Scientist: The starting design is an 82-residue minibinder against a PPOX class F420-dependent oxidoreductase from Actinomycetota.

Target: MADKKMNVADAQYISFTSFRQDGSAASTPVWVVPFRSGYAFTSDDTSFKVKRIAKNPRARIAPSTFRGVVAEGAEVLEGTAELLRGDDFKAVEKLIKRKYWLGWYLAIVPSQFFARFKMESAPGSVAILVVPDRGE

Starting design: GAEEVAEEALALVKKLKGDDDATIETVMNLLNKYGKDAKTAHEIAERLLKKDEKRGLFSKEDRKFFEGLKGMLQKKAEAEAQ

Predicted complex (target, then binder):
């Protein structure tokens, strides 16, 4: 039986895709919250995804497992990424902490015991906002 | 309640057939979703581990992870009760 189609709006995790200069895709699973006209998450300011977005804001997002597996039939949104800093970053971070309270608690505990379930991009120092393209 | 959530979790875990990553993800998501605070999450984790004592659906490593998590949740719930 085919997997139920999942929407980004309802996703626990998304696969965030950014693009290298040669056009190849790089994807990573992230936490996600609705924010403004799109979807946002926090990231380490020094990460390659942030460097890629700074050069090429093209982005793709899809619901995924914690490990980045995207189910057949899942919604895939193309869009444009924007880096958010300062108060906008803090607003996104607050929403992330609320939605993922348990994962956040594990992320701030200094213990390798829980490293297996720590999300790569959390806690972060910048936020990435993905605004989906309109279907024209 | 906690009893029903724990039962739902074990039913889902059984379908995962020992996939450790999927098992941890499934249980963590249920604890985060239905454990609206640390006290409730602790109650669910406690029930889940007790029910699994006779079923053995968790690997040794996963059970150790959830036992550690249960202990942390208990401490967090005690701090929040002040």
């Amino acid at each position: 039986m085919a997997d139920k189609k999942m929407n980004v709006a309802d996703a626990q995790y998304i696969s965030f895709t950014s693009f290298r200069q040669d056009g190849s895709a790089a994807s990573t699973p992230v936490w996600v919250v609705p924010f403004r006209s799109g979807y946002a998450f926090t990231s380490d300011d020094t990460s390659f995804k942030v460097k890629r977005i700074a050069k090429n804001p093209r982005a793709r997002i899809a619901p995924s497992t914690f490990r980045g597996v995207v189910a057949e039939g899942a919604e895939v949104l193309e869009g444009t990424a924007e880096l958010l800093r300062g108060d906008d970053f803090k607003a996104v971070e607050k929403l992330i902490k609320r939605k993922y309270w348990l994962g956040w608690y594990l992320a701030i505990v200094p213990s390798q015991f829980f490293a297996r379930f720590k999300m790569e991009s959390a806690p972060g120092s910048v936020a990435i906002l993905v605004v989906p393209d309109r279907g024209e | 309640g906690a009893e029903e959530v724990a039962e739902e979790a074990l039913a889902l875990v059984k379908k995962l057939k020992g996939d450790d990553d999927a098992t941890i993800e499934t249980v963590m998501n249920l604890l985060n979703k239905y454990g609206k605070d640390a006290k409730t999450a602790h109650e669910i984790a406690e029930r889940l581990l007790k029910k699994d004592e006779k079923r053995g659906l968790f690997s040794k490593e996963d059970r150790k992870f959830f036992e550690g998590l249960k202990g942390m949740l208990q401490k967090k719930a005690e701090a929040e009760a002040q």

How does it sit?

Colleague: Binder helices 2 and 4 cover the target's helical W101, L102, Y105 and L106 and its loop phenylalanines F66, F113, F114 and F117, with salt bridges to target R67 and R116. Structures and outcomes here come from a prediction model's assessment of the interface, with nothing measured in a lab.

Scientist: I'll name binder positions in mutations, and target residues as their partners. What about N29→D in helix 2 and M72→I in helix 4? N29 touches Q12 and hydrogen-bonds to Y13; M72 lies against Y105, L106, V109 and F114.

Colleague: Predicted binding is stronger, making this the best design so far. D29 keeps the hydrogen bond and also packs against Y13, while I72 retains Y105 and F114. Aspartate may be the better hydrogen-bond acceptor, but either mutation could be responsible.

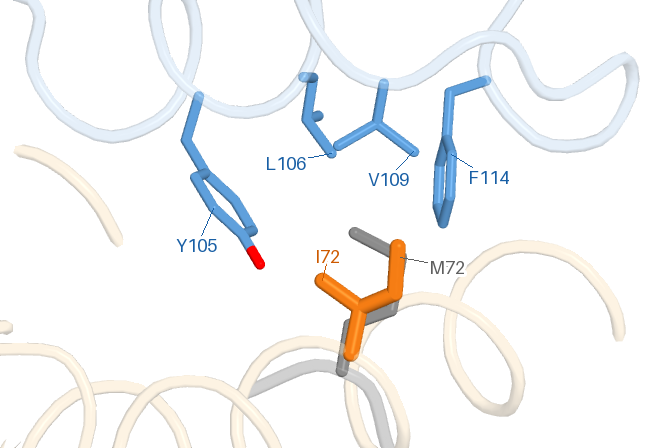
M72→I beside target Y105, L106, V109 and F114, with the old side chain gray, the new one orange and the target blue. Throughout, dashed lines are the polar contacts of just the one model drawn; the text goes by what most predictions agree on, which may be fewer bonds.

Scientist: Building on that, A22→L and D62→N? A22 has no steady partner; D62, in helix 4, forms a salt bridge with R116.

Colleague: Computed binding drops sharply, and the model cannot place the binder reliably. Losing the charge opposite R116 is a plausible cause, though leucine may contribute.

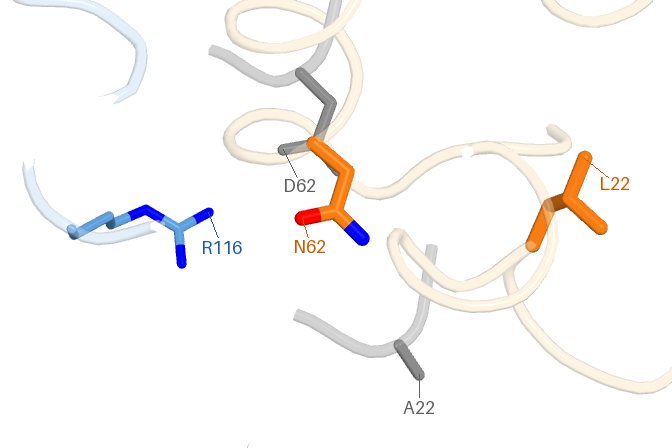
D62→N and A22→L, shown with target R116.

Scientist: And M28→L with D29→Y? M28 rests on L102, L106 and F117, and D29 on Q12 and Y13.

Colleague: That candidate is far inferior by the score. L28 keeps only F117, and Y29 only Q12. Branched leucine probably lacks methionine's reach, and tyrosine seems too bulky to preserve the Y13 hydrogen bond.

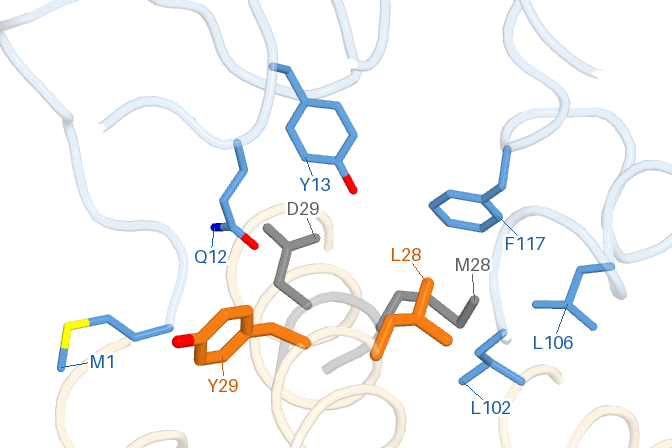
D29→Y and M28→L among target Q12, Y13, L102, L106 and F117.

Scientist: How about A22→L, A38→P and E61→A? Only A38, in helix 3, reaches the target, grazing W101.

Colleague: It is much less likely to bind, by the model, and has no dependable pose. Such sparse contacts don't explain that; proline might disturb the helix.

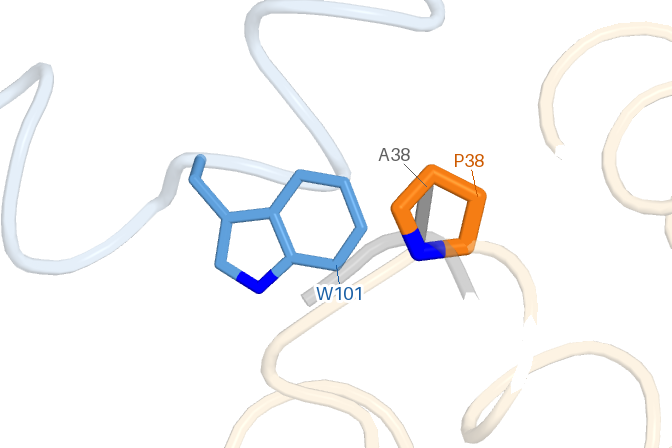
A38→P near target W101.

Scientist: Take L31→N, F65→M and L69→M. L31 meets L102 from helix 2; from helix 4, F65 meets F114, and L69 both L106 and F114.

Colleague: Predicted binding is much weaker, with the placement uncertain. Polar asparagine likely suits this greasy patch poorly, and flexible methionines may fill it less snugly.

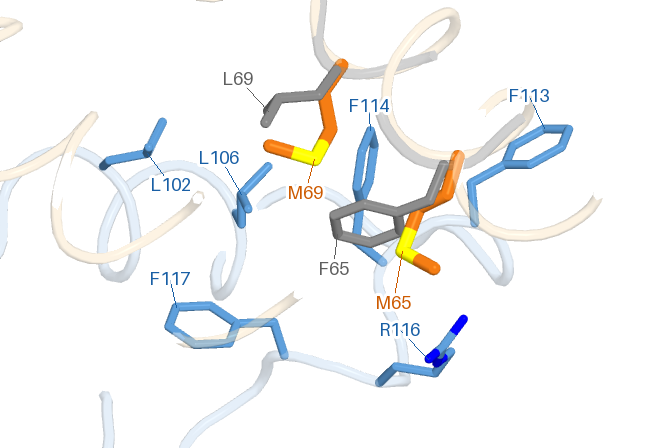
L69→M and F65→M, overlaid on the earlier pose, near target L106, F114 and F117.

Scientist: What of I24→V, E25→N and F65→I? I24 brushes R116 and F117, and F65 touches F114. E25 lies along Y13, T65 and F66, hydrogen-bonding to the F66 backbone.

Colleague: Computed binding goes down steeply, and no trustworthy arrangement emerges. Each side chain shrinks, and asparagine may fall short of that backbone.

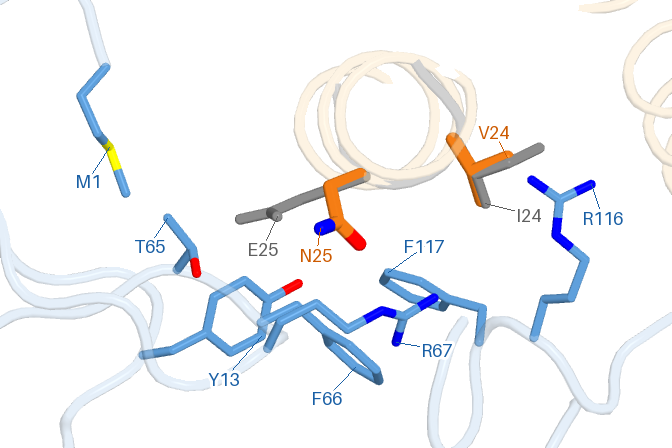
E25→N and I24→V, superimposed on the earlier pose, by target Y13, T65, F66 and F117.

Scientist: Suppose helix 4 takes E61→R, D62→E and L69→F. E61 has no regular contact, D62 pairs with R116, and L69 touches L106 and F114.

Colleague: The result is greatly inferior by the score, without a settled pose. Position 62 stays acidic, so charge there isn't enough for this combination. Arginine might repel R116, or phenylalanine crowd its neighbors.

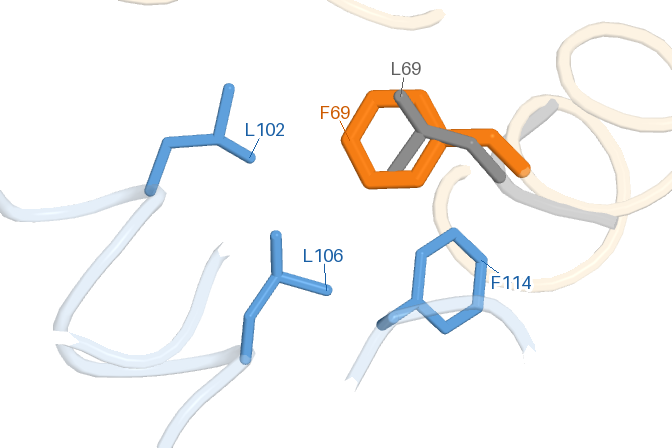
L69→F beside target L102, L106 and F114.

Scientist: What about L12→K, I24→L and G35→A? L12, in helix 1, has no steady partner. I24 skims R116 and F117, and loop residue G35 hydrogen-bonds to W101 through its backbone.

Colleague: Computed binding goes up, so this becomes the best design so far. L24 nestles against F66, R116 and F117, A35 keeps the backbone bond, and K12 just reaches D3. Binder E61 and F65 gain contact with R116, though binder D21 loses its salt bridge there. Leucine's shape may fit better, but its effect isn't isolated.

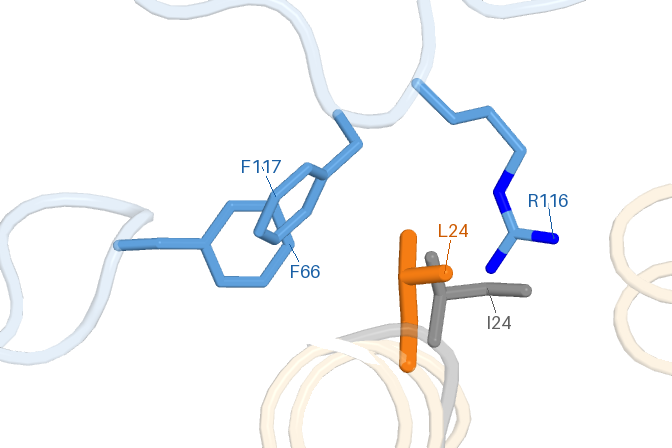
I24→L against target F66, R116 and F117.

Scientist: From there, E25→M and A38→P? E25 hydrogen-bonds to the F66 backbone beside Y13 and T65; A38 grazes W101.

Colleague: Predicted binding weakens greatly, leaving the pose in doubt. Methionine's side chain cannot replace that hydrogen bond, which may matter, though proline is again a suspect.

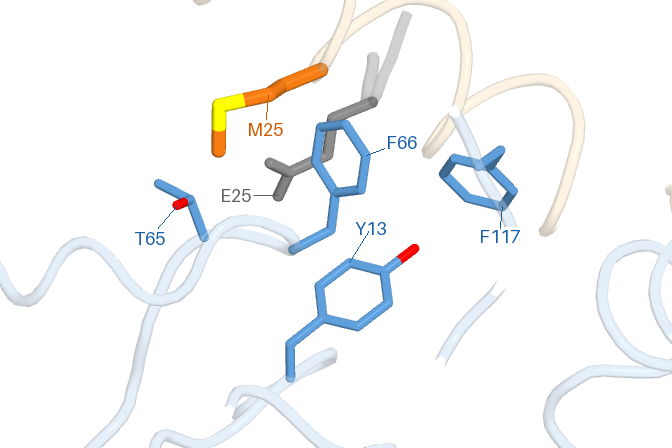
E25→M, laid onto the earlier pose, with target Y13, T65 and F66.

Scientist: And L31→M, D37→E and G68→S? L31 sits on L102, loop residue D37 brushes W101, and G68 in helix 4 skims F113 and F114.

Colleague: By the model, it is far less likely to bind, and its position is unresolved. The contacts give no clear explanation, though there may be little room for a side chain at 68.

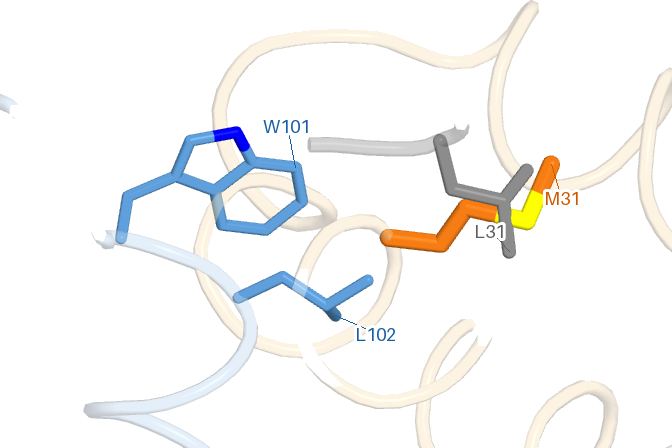
L31→M, overlaid on the earlier pose, near target W101 and L102.

Scientist: Consider D29→L and E61→Y. D29 touches Q12 and hydrogen-bonds to Y13, while E61's backbone bonds to R116.

Colleague: Computed binding falls a long way. Neither new residue holds a steady contact, and binder D62 loses its salt bridge. As with tyrosine at 29, the Y13 bond disappears, suggesting that site prefers a small polar residue.

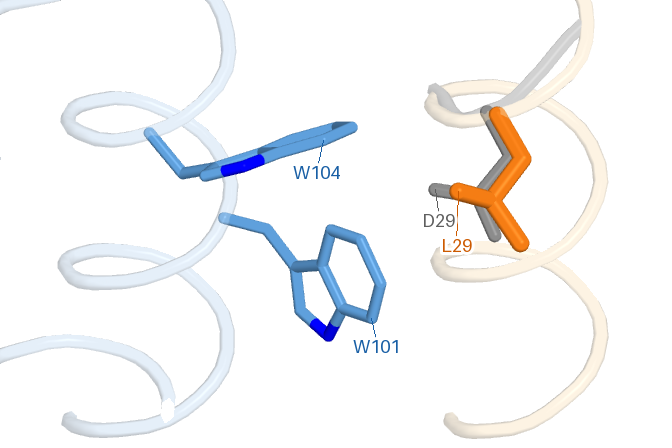
D29→L, with the old binder laid onto the new pose, shown with target W101 and W104.

Scientist: How do L24→M, N32→K and F65→L fare? L24 touches F66, R116 and F117; F65 touches F114, R116 and F117. N32, in helix 2, rests by Y100 and hydrogen-bonds to the backbone of K99, W101 and L102.

Colleague: They are far inferior by the score, with no reliable docking. Asparagine's amide both donates and accepts hydrogen bonds, a pattern lysine probably can't reproduce here.

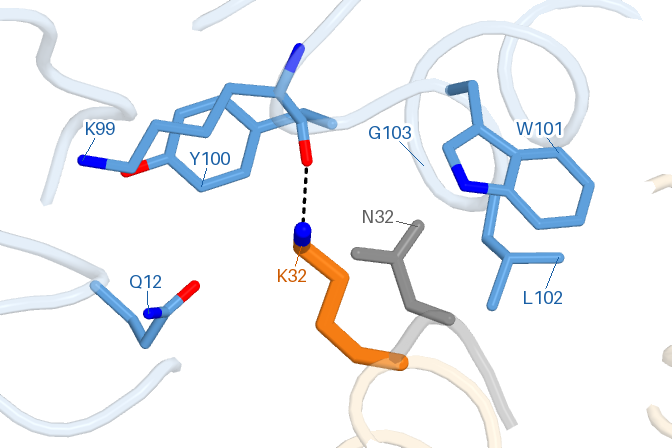
N32→K beside target K99, Y100, W101 and L102.

Scientist: What about D20→N, A41→Y and I72→L? D20 in helix 2 grazes R116, A41 in helix 3 meets W101, and I72 touches Y105 and F114.

Colleague: Predicted binding is far weaker, and the model settles on no clear pose. Tyrosine may be too large against W101, though the other mutations can't be excluded.

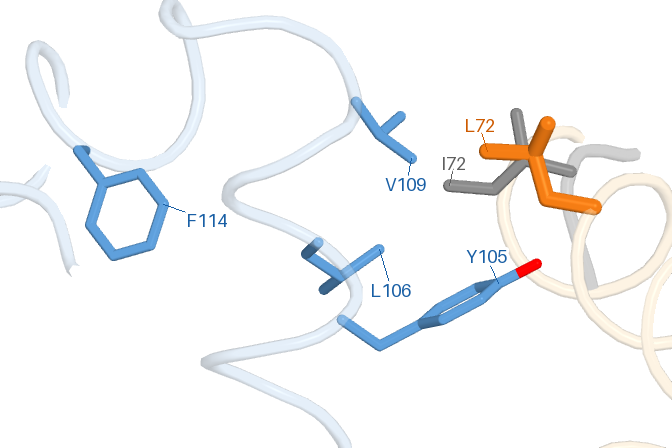
I72→L near target Y105, L106, V109 and F114.

Scientist: And D20→M with F65→M? D20 is barely in contact with R116; F65 lies against F114, R116 and F117.

Colleague: Computed binding goes down markedly. M20 packs against R116, but M65 shifts to F113 and F114, and binder L24 leaves F66 and R116. The aromatic ring may help hold this cluster in place, and losing an acid near R116 could also count.

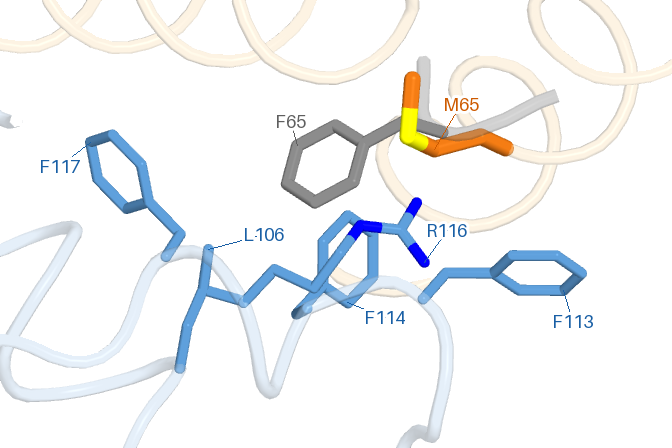
F65→M among target F113, F114, R116 and F117.

Scientist: Then N32→L, L69→I and K76→Y? N32 bonds to the backbone of K99, W101 and L102, L69 touches L106, and K76 in helix 4 touches Y105.

Colleague: That candidate is much less likely to bind, by the model, and lacks a credible pose. Leucine resembles asparagine in size but has no amide, probably leaving target backbone groups unpaired.

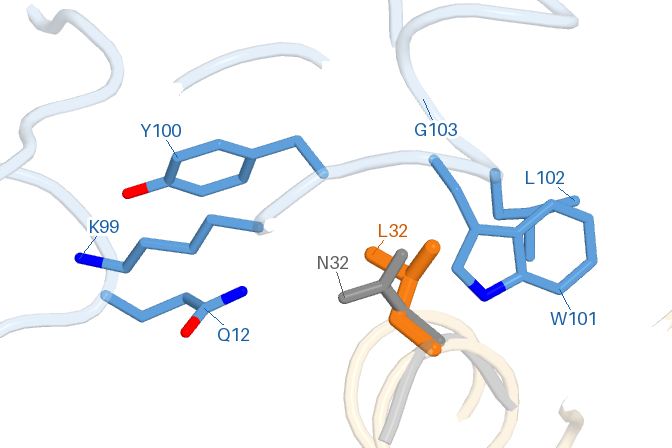
N32→L, superimposed on the earlier pose, by target K99, Y100, W101 and L102.

Scientist: What happens with D21→P and D62→K? D21, in helix 2, touches F66 and forms a salt bridge with R67; D62 forms one with R116.

Colleague: Predicted binding is considerably weaker. P21 only grazes R67, and K62 has no steady partner. Binder E25 pairs with R67 instead, leaving Y13 and T65. Removing acids opposite arginines likely hurts, and lysine may add repulsion.

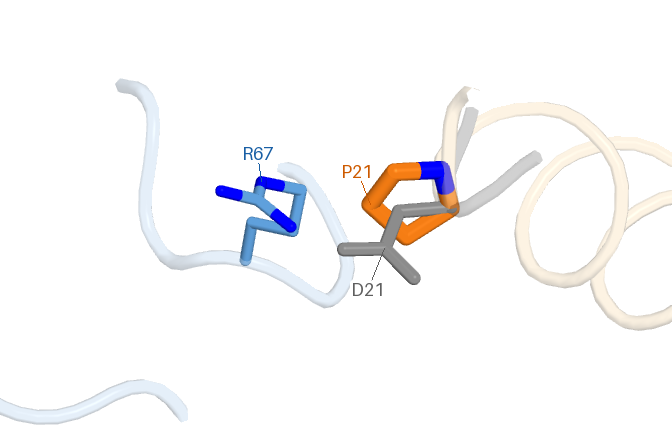
D21→P near target R67, with the old binder laid onto the new pose.

Scientist: Which design comes out on top?

Colleague: The one carrying L12→K, I24→L, N29→D, G35→A and M72→I. Its predicted binding is far stronger than the starting design's, and its interface is modelled with confidence.

Final design: GAEEVAEEALAKVKKLKGDDDATLETVMDLLNKYAKDAKTAHEIAERLLKKDEKRGLFSKEDRKFFEGLKGILQKKAEAEAQ

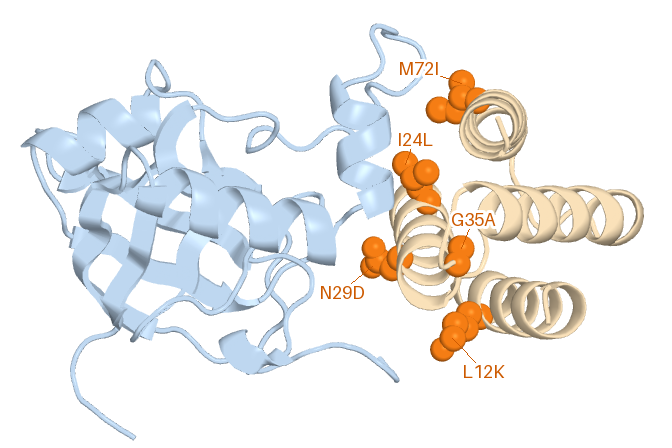
The whole final complex, with the target pale blue, the binder pale orange and side chains that differ from the start as orange spheres.

Scientist: So what does this target want from a binder?

Colleague: The predictions favor a fitted hydrophobic face: binder L24, M28, L31, F65, L69 and I72 against target F66, L102, Y105, L106, F114 and F117, with small A41 beside target W101. Around it they favor binder N32 bonding to the target backbone at K99, W101 and L102, and acids at binder 21, 25, 29 and 62, facing target R67, the F66 backbone, Y13 and R116 respectively.

They disfavor removing those polar groups, replacing the ring at 65, putting proline at 21 or 38, and assuming hydrophobic residues are interchangeable. Since every candidate combines mutations, each single-position preference remains an inference.